# Nanobody mutations against a Nonomuraea SCP2 domain protein

The target was an SCP2 domain-containing protein from Nonomuraea, possibly a single domain of it. The site was a largely helical, hydrophobic surface with a short loop alongside.

Target: MLSTFDSADSATSLFGSVFSALAEDRIFSDALRRSGTTLRFIHTNPECRFFISGDGVVTGGEVPEYATLTFTMSSDTAHALWSGQLSFPAGITSGKIRIFGKVSKVLEVMPVLTPVLFLYPKAAAEAGIPVPSN

Starting nanobody: QVQLVESGGGLVQAGGSLRLSCAASGSGFRLDIVGWYRQAPGKQRDFLAVILSESVIEYADSVKGRFTISRDNAKNTAYLQMNSLKVEDTAVYYCAALDGRNAAALYWGQGTQVTVSS

Here is the predicted structure of the unmutated complex.
């Protein structure tokens, strides 16, 4: 597995821009507000953190300690996931993605996260991050 | 086209047991992340159980200890074992699943009726 990111700042910028664009999607934001669901993504190597609600995205040190669902993974795993190289179920089964919180919410959340599969590859390519064609 | 089909519902006396099955049809669809829900007439659909992997399973408090969710990957089928059934468990039971290849959409079955008589 290749190391994708040079710095926490570049990883935070890339993932943060994608999550911010997602948070502007009315279908996504309304779904989170309606269910009262908040999401936290905690990446390692490099470390970066994101909190997503119907009201927007918080990054870095201002990310709260708790959310309805917390996903932990390496930044390389996040890259593989959102570039379509790793499916979410495969990530969980292999232990590359760990979930904490109200696990029952996963079925409601994953469909509204699907825009990231289109947003991330475009943002990564614009940032010069390799996105495999397959 | 993907379809989920529930089976195993029916009439049972209080205190009894039923096993529900959820089978997926359609080329290439894999039951990886599966949930069970129920809906009584005039009420909202209630979450019952979800299985994400063999080690990541969650139950609603109302059914914990009585219901067991499981999955048979070889048969591409999920199950809900329901024990110690109560009259208030009477509902239409639905399975829901994400496509295991990309998790792009949530698919629902048509439902199976469970009726618990006192």
């Amino acid at each position: 597995m290749l190391s994708t990111f040079d710095s926490a700042d570049s990883a935070t910028s890339l993932f943060g821009s994608v999550f911010s664009a997602l948070a502007e999607d009315r279908i996504f934001s309304d779904a989170l507000r309606r269910s009262g669901t908040t999401l936290r993504f905690i990446h390692t190597n490099p470390e970066c953190r994101f909190f997503i609600s119907g009201d927007g995205v918080v990054t870095g040190g201002e990310v709260p300690e708790y959310a309805t669902l917390t996903f932990t993974m390496s930044s390389d795993t996040a890259h593989a996931l959102w570039s379509g190289q790793l499916s979410f179920p495969a990530g969980i089964t292999s232990g590359k993605i760990r979930i904490f919180g109200k696990v029952s919410k996963v079925l409601e959340v994953m469909p509204v996260l699907t825009p990231v599969l289109f947003l991330y590859p475009k943002a990564a390519a614009e940032a010069g991050i390799p996105v495999p064609s397959n | 086209q993907v379809q989920l089909v529930e089976s195993g519902g029916g009439l049972v006396q209080a205190g009894g047991s039923l096993r529900l099955s959820c089978a997926a049809s359609g080329s290439g669809f894999r039951l990886d992340i599966v949930g069970w829900y129920r809906q009584a007439p005039g009420k909202q659909r209630d979450f019952l159980a979800v299985i994400l992997s063999e080690s990541v399973i969650e139950y609603a408090d109302s059914v914990k200890g009585r219901f067991t969710i499981s999955r048979d990957n070889a048969k591409n089928t999920a199950y809900l074992q329901m024990n110690s059934l109560k009259v208030e468990d009477t509902a239409v039971y639905y399975c829901a699943a994400l496509d295991g290849r990309n998790a792009a959409a949530l698919y629902w079955g048509q439902g199976t009726q469970v009726t618990v008589s006192s």

All structures and binding outcomes here were computed, and none was measured. Numbering runs sequentially along each chain, without an antibody scheme. Mutations were made in the nanobody, and each design was compared with the best so far, called the working design.

At the start, the nanobody's CDR1 lay against target F88, P89 and L107, its CDR2 around target V103, and its CDR3 against target L107, M110 and P111.

## D32→M

The D32→M design was scored against the starting nanobody, and its predicted binding was equivalent. In CDR1, D32 rested on target P89. Methionine kept that contact and also reached target T93, to no evident benefit, so aspartate stayed.

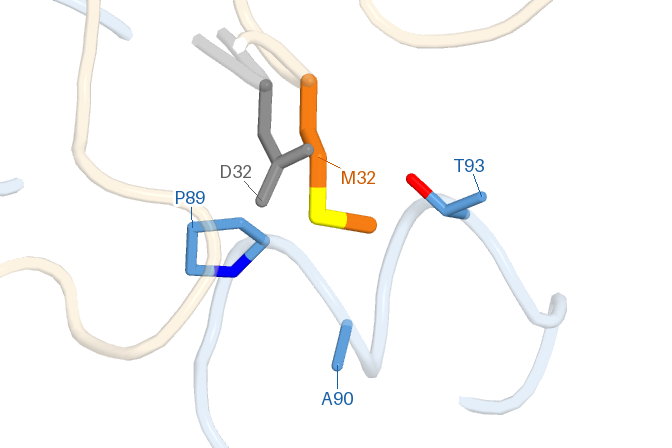
D32→M beside target P89, A90 and T93, with the old side chain gray, the new one orange and target residues blue. The close-ups each come from a single predicted structure, whose polar contacts are dashed; a bond that most other predictions lack is treated as absent in the text.

## E58→L

E58→L was predicted to render the binder far less potent. This CDR2 glutamate hydrogen-bonded to the backbone of target V103 and S104, and to the S104 side chain. Leucine, which has no polar tip, only touched V103. The pose shifted, and nanobody V50, L52 and V56 all lost V103. New hydrogen bonds elsewhere apparently could not replace the anchor, and E58 was retained.

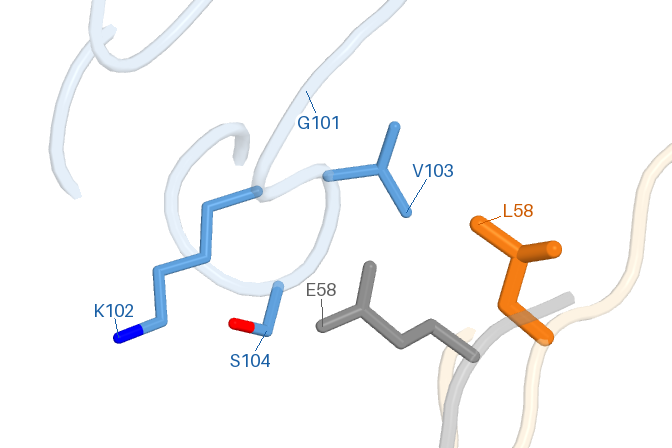
E58→L near target G101, K102, V103 and S104.

## L98→Y

L98→Y weakened predicted binding and was dropped. The CDR3 leucine nestled against target L107, M110 and P111, whereas tyrosine kept only M110. Framework Y37 also lost target L107. A rigid, hydroxyl-bearing ring probably fitted this nonpolar spot less well.

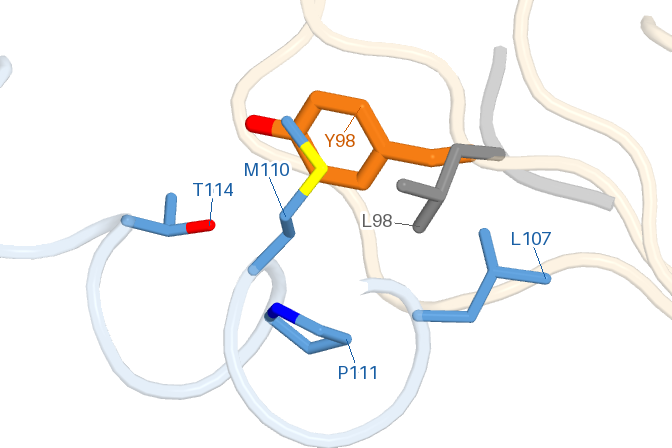
L98→Y among target L107, M110, P111 and T114.

## R101→H

Put simply, R101→H left the modelled binder sticking about as before. The CDR3 arginine only grazed target S87, and histidine made no lasting contact, so little seemed at stake. Arginine stayed.

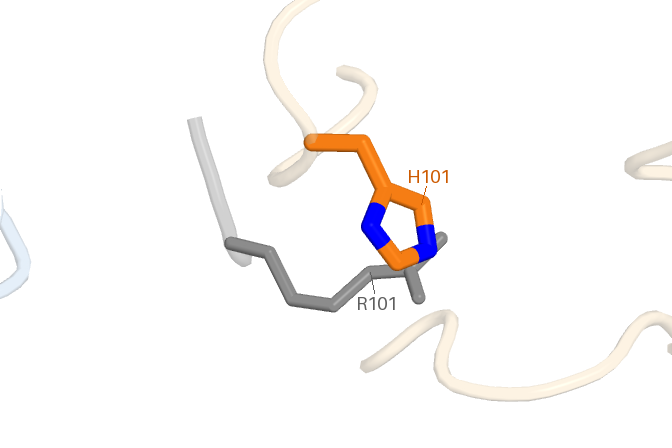
R101→H, with the old binder laid onto the new pose and no target residue near enough to draw.

## E58→I and A96→E

With E58→I and A96→E together, predicted affinity fell steeply. No reliable binding pose emerged, and both were discarded. Isoleucine could not supply E58's hydrogen bonds, while glutamate put a charge where CDR3 A96 had skimmed the hydrophobic target L107. Either or both could have been responsible.

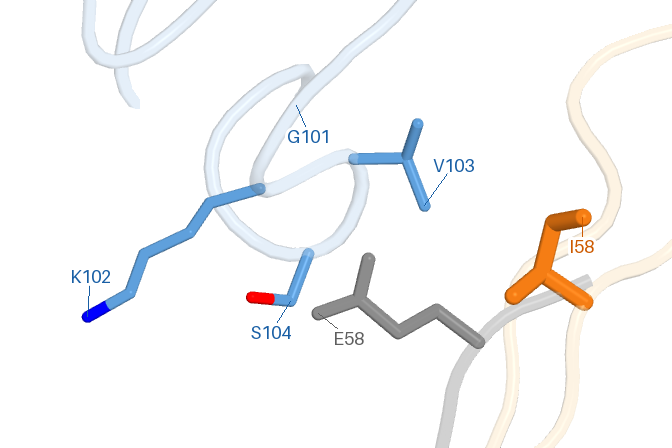
E58→I near target G101, K102, V103 and S104.

## A104→S

The A104→S design was judged the better binder in the prediction and became the working design. At this CDR3 position, serine brushed target P111 and T114 just as alanine had. Neighbouring nanobody A103 newly met target M110, hinting at a small loop adjustment, but serine's own contacts did not explain the gain.

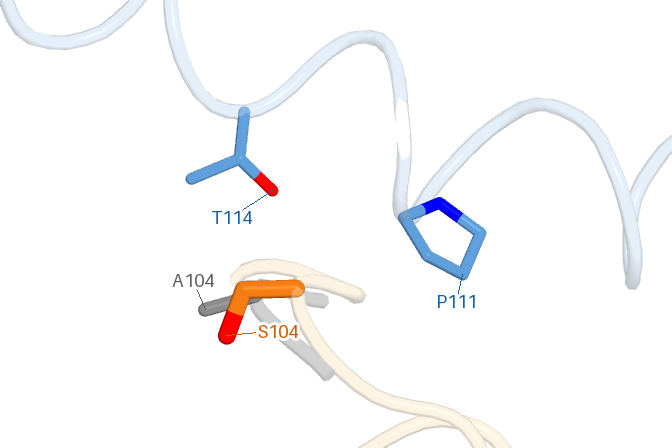
Nanobody A104→S beside target P111 and T114.

## L31→P

L31→P made the binder much less potent in the model and was rejected. Neither residue at this CDR1 position touched the target consistently. Elsewhere, nanobody A103 lost target M110, while L52 gained target I92 and G100 a backbone hydrogen bond to target S87. These changes hardly explained the drop, though proline's restricted backbone may have distorted CDR1.

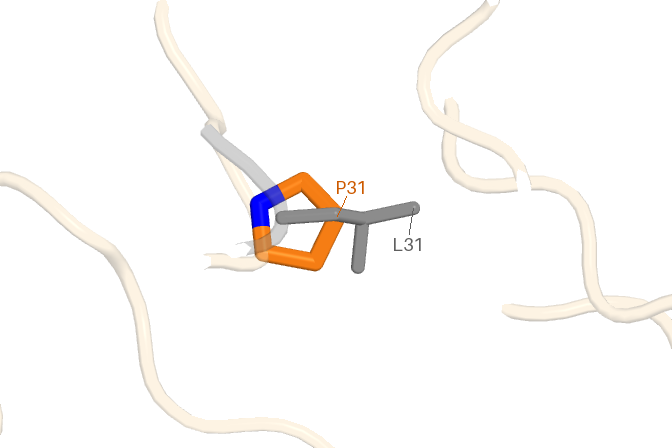
L31→P, with no target residue close enough to show.

## L52→D

L52→D greatly weakened predicted binding, leaving no trustworthy pose. In CDR2, L52 had covered target V103 and V106. A short, charged aspartate would give up that hydrophobic packing and be costly to bury, which probably accounted for the loss. Leucine was kept.

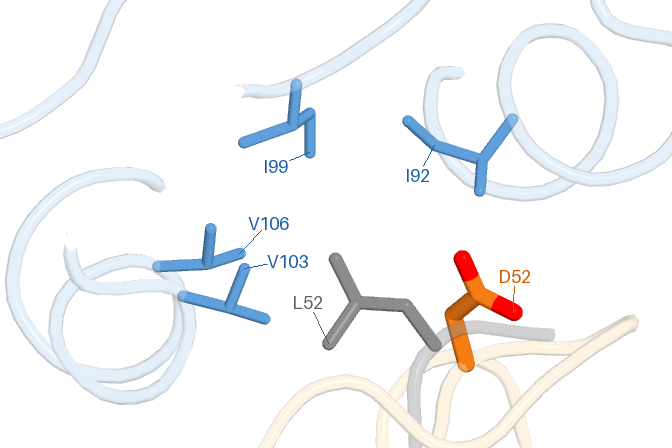
L52→D laid onto the earlier design's pose, near target I92, I99, V103 and V106.

## A105→P

In short, A105→P was expected to leave the binder holding on much as before. Both residues made only glancing contact with target P111, although nanobody A103 lost target M110. This CDR3 position seemed to tolerate proline, but the mutation was not adopted.

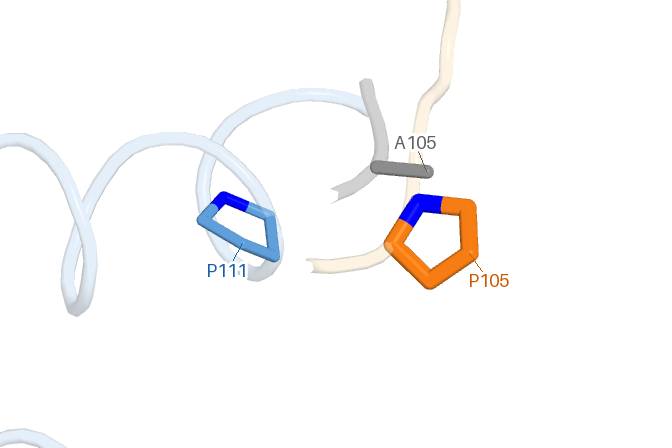
A105→P next to target P111.

## L52→E and L98→F

As a result of L52→E and L98→F, computed affinity dropped sharply. The complex could not be modelled with confidence, and both leucines stayed. Glutamate brought a charge to the position facing target V103 and V106, and phenylalanine a ring to the one facing target L107, M110 and P111. Each resembled an earlier unfavourable mutation, but their effects could not be separated.

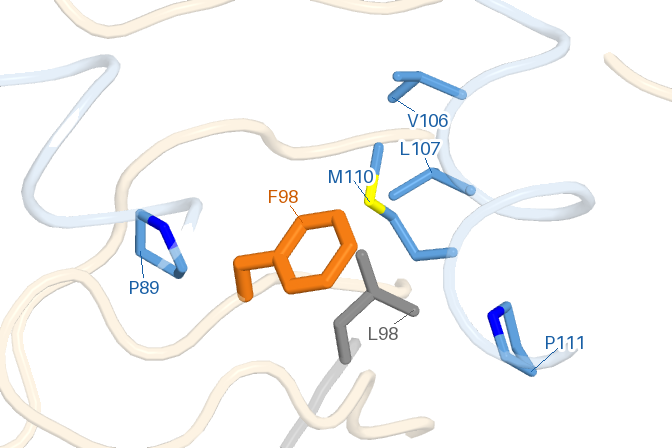
L98→F among target P89, V106, L107, M110 and P111.

## S104→Y

Compared with the working design, the nanobody's S104→Y variant was predicted to bind better, and it was carried forward. Serine had merely skirted target P111 and T114, whereas tyrosine lay against target F88, M110 and L117. Its large ring probably buried hydrophobic surface beyond serine's reach. Nanobody E58 also gained packing against the target's own S104, while A103 lost target M110.

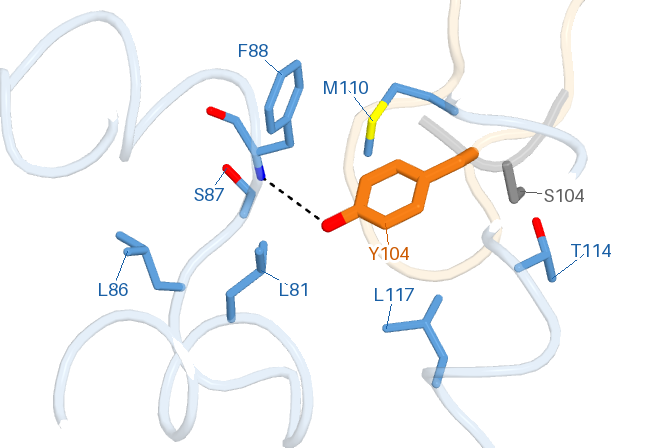
Nanobody S104→Y among target L81, F88, M110, T114 and L117.

## A103→L

A103→L left the binder about equally potent in the prediction and was set aside. The backbone of this CDR3 alanine had hydrogen-bonded to target T114. Leucine instead leaned on target F118, apparently trading a polar contact for a nonpolar one of similar worth.

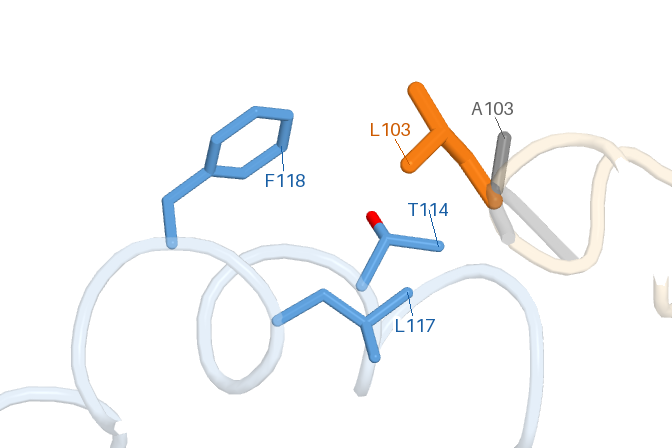
A103→L near target T114, L117 and F118.

## N102→F

N102→F left modelled binding essentially unchanged. The CDR3 asparagine lay just within reach of target G84 and L117, and phenylalanine found no stable partner. The ring seemed to bury nothing useful, and asparagine remained.

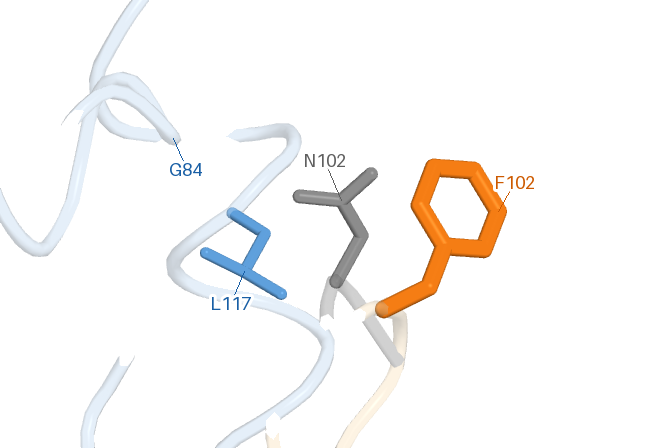
N102→F near target G84 and L117.

## G100→A and A105→K

Put simply, G100→A with A105→K made the binder stick more tightly in the model, and the pair entered the working design. In CDR3, G100 had only brushed target S87, F88 and P89, whereas alanine settled against P89. Position 105 had no steady contact before or after.

Nanobody Y104 added target W82 and L113, and I33 gained target L107, while L98 lost L107 and V50 lost target S104. Alanine may have stiffened the loop as well as adding a methyl contact, but neither mutation was tested alone.

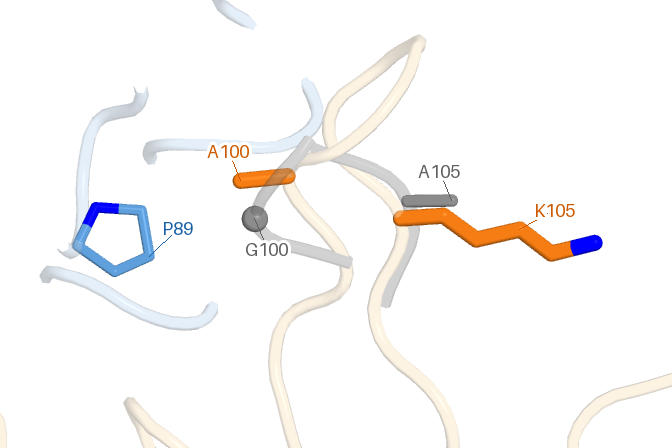
G100→A and A105→K, with target P89.

## Y104→A

The Y104→A design was judged far worse in predicted binding and was not kept. Tyrosine had packed against target W82, M110, L113 and L117, with a backbone hydrogen bond to T114. Alanine only grazed target P111 and T114. Contacts regained by nanobody V50, L98 and A103 evidently did not make up for the missing ring.

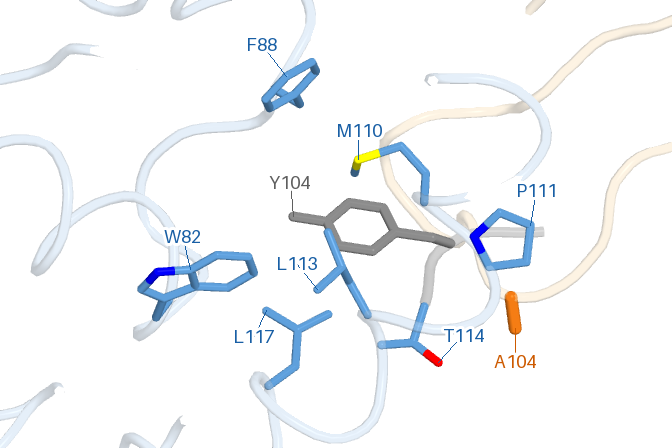
Y104→A among target W82, M110, L113, T114 and L117.

## Y104→S

Y104→S was predicted to leave the binder much less potent, so tyrosine stayed. Serine rested on target T114 but reached none of the ring's hydrophobic partners, and nanobody A100 lost target P89. Although serine had earlier outperformed alanine, both appeared too small to cover this patch.

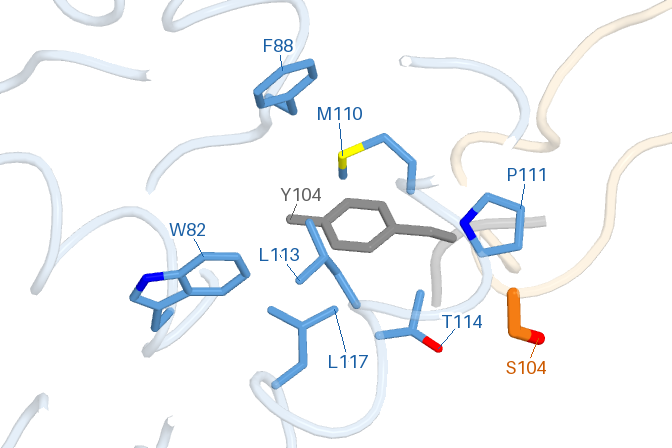
Y104→S among target W82, M110, L113, T114 and L117.

## D32→N

D32→N weakened computed binding and was dropped. Asparagine touched target P89 as aspartate had, but nanobody Y104 lost target W82 and L113 and its hydrogen bond to T114. Why so modest a CDR1 change affected CDR3 was unclear. Lost charge alone was a poor explanation, since neutral methionine had been tolerated in the starting nanobody.

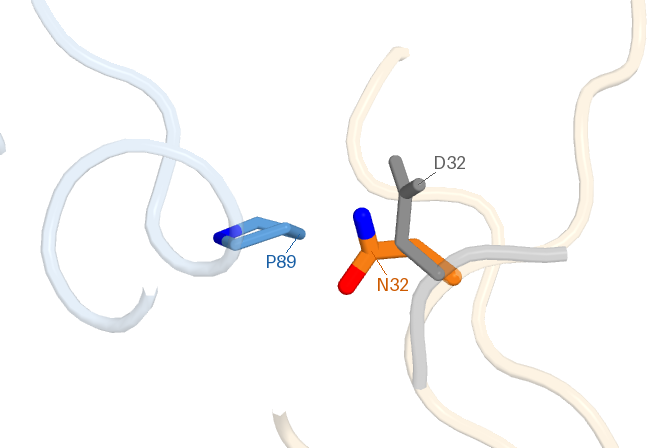
D32→N beside target P89.

## The final design

The best design overall carried G100→A, A104→Y and A105→K, all in CDR3. It was predicted to bind far better than the starting nanobody, with a confidently modelled interface.

Final nanobody: QVQLVESGGGLVQAGGSLRLSCAASGSGFRLDIVGWYRQAPGKQRDFLAVILSESVIEYADSVKGRFTISRDNAKNTAYLQMNSLKVEDTAVYYCAALDARNAYKLYWGQGTQVTVSS

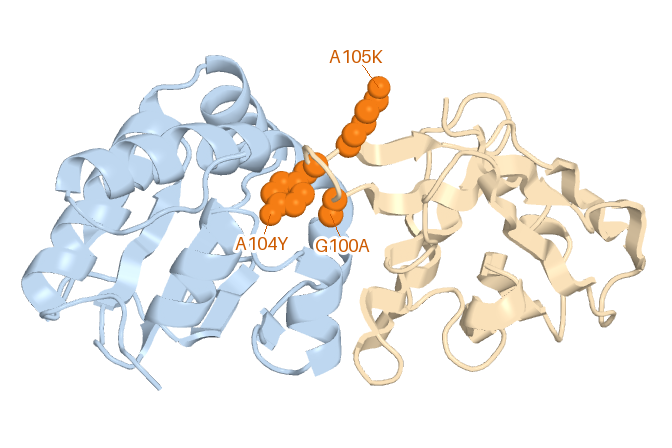
The final complex, with the target pale blue, the binder pale orange and side chains that differ from the start as orange spheres.

## What this target wants from a binder

The predictions favoured broad hydrophobic coverage held by a polar anchor. Nanobody position 104 did best with tyrosine, whose large ring spanned target W82, M110, L113 and L117. Position 58 favoured glutamate, hydrogen-bonded to the backbone of target V103 and S104. Leucine suited position 52, against target V103 and V106, and position 98, against target F88, M110 and P111.

Nanobody I33, Y37 and L106 surrounded target L107, although they were never mutated. A100, on target P89, was favoured together with K105. The mutations tried at positions 101 to 103 made little difference.

The predictions argued against small residues at nanobody position 104, aliphatic ones at 58, acidic ones at 52, tyrosine at 98, proline at 31 and asparagine at 32.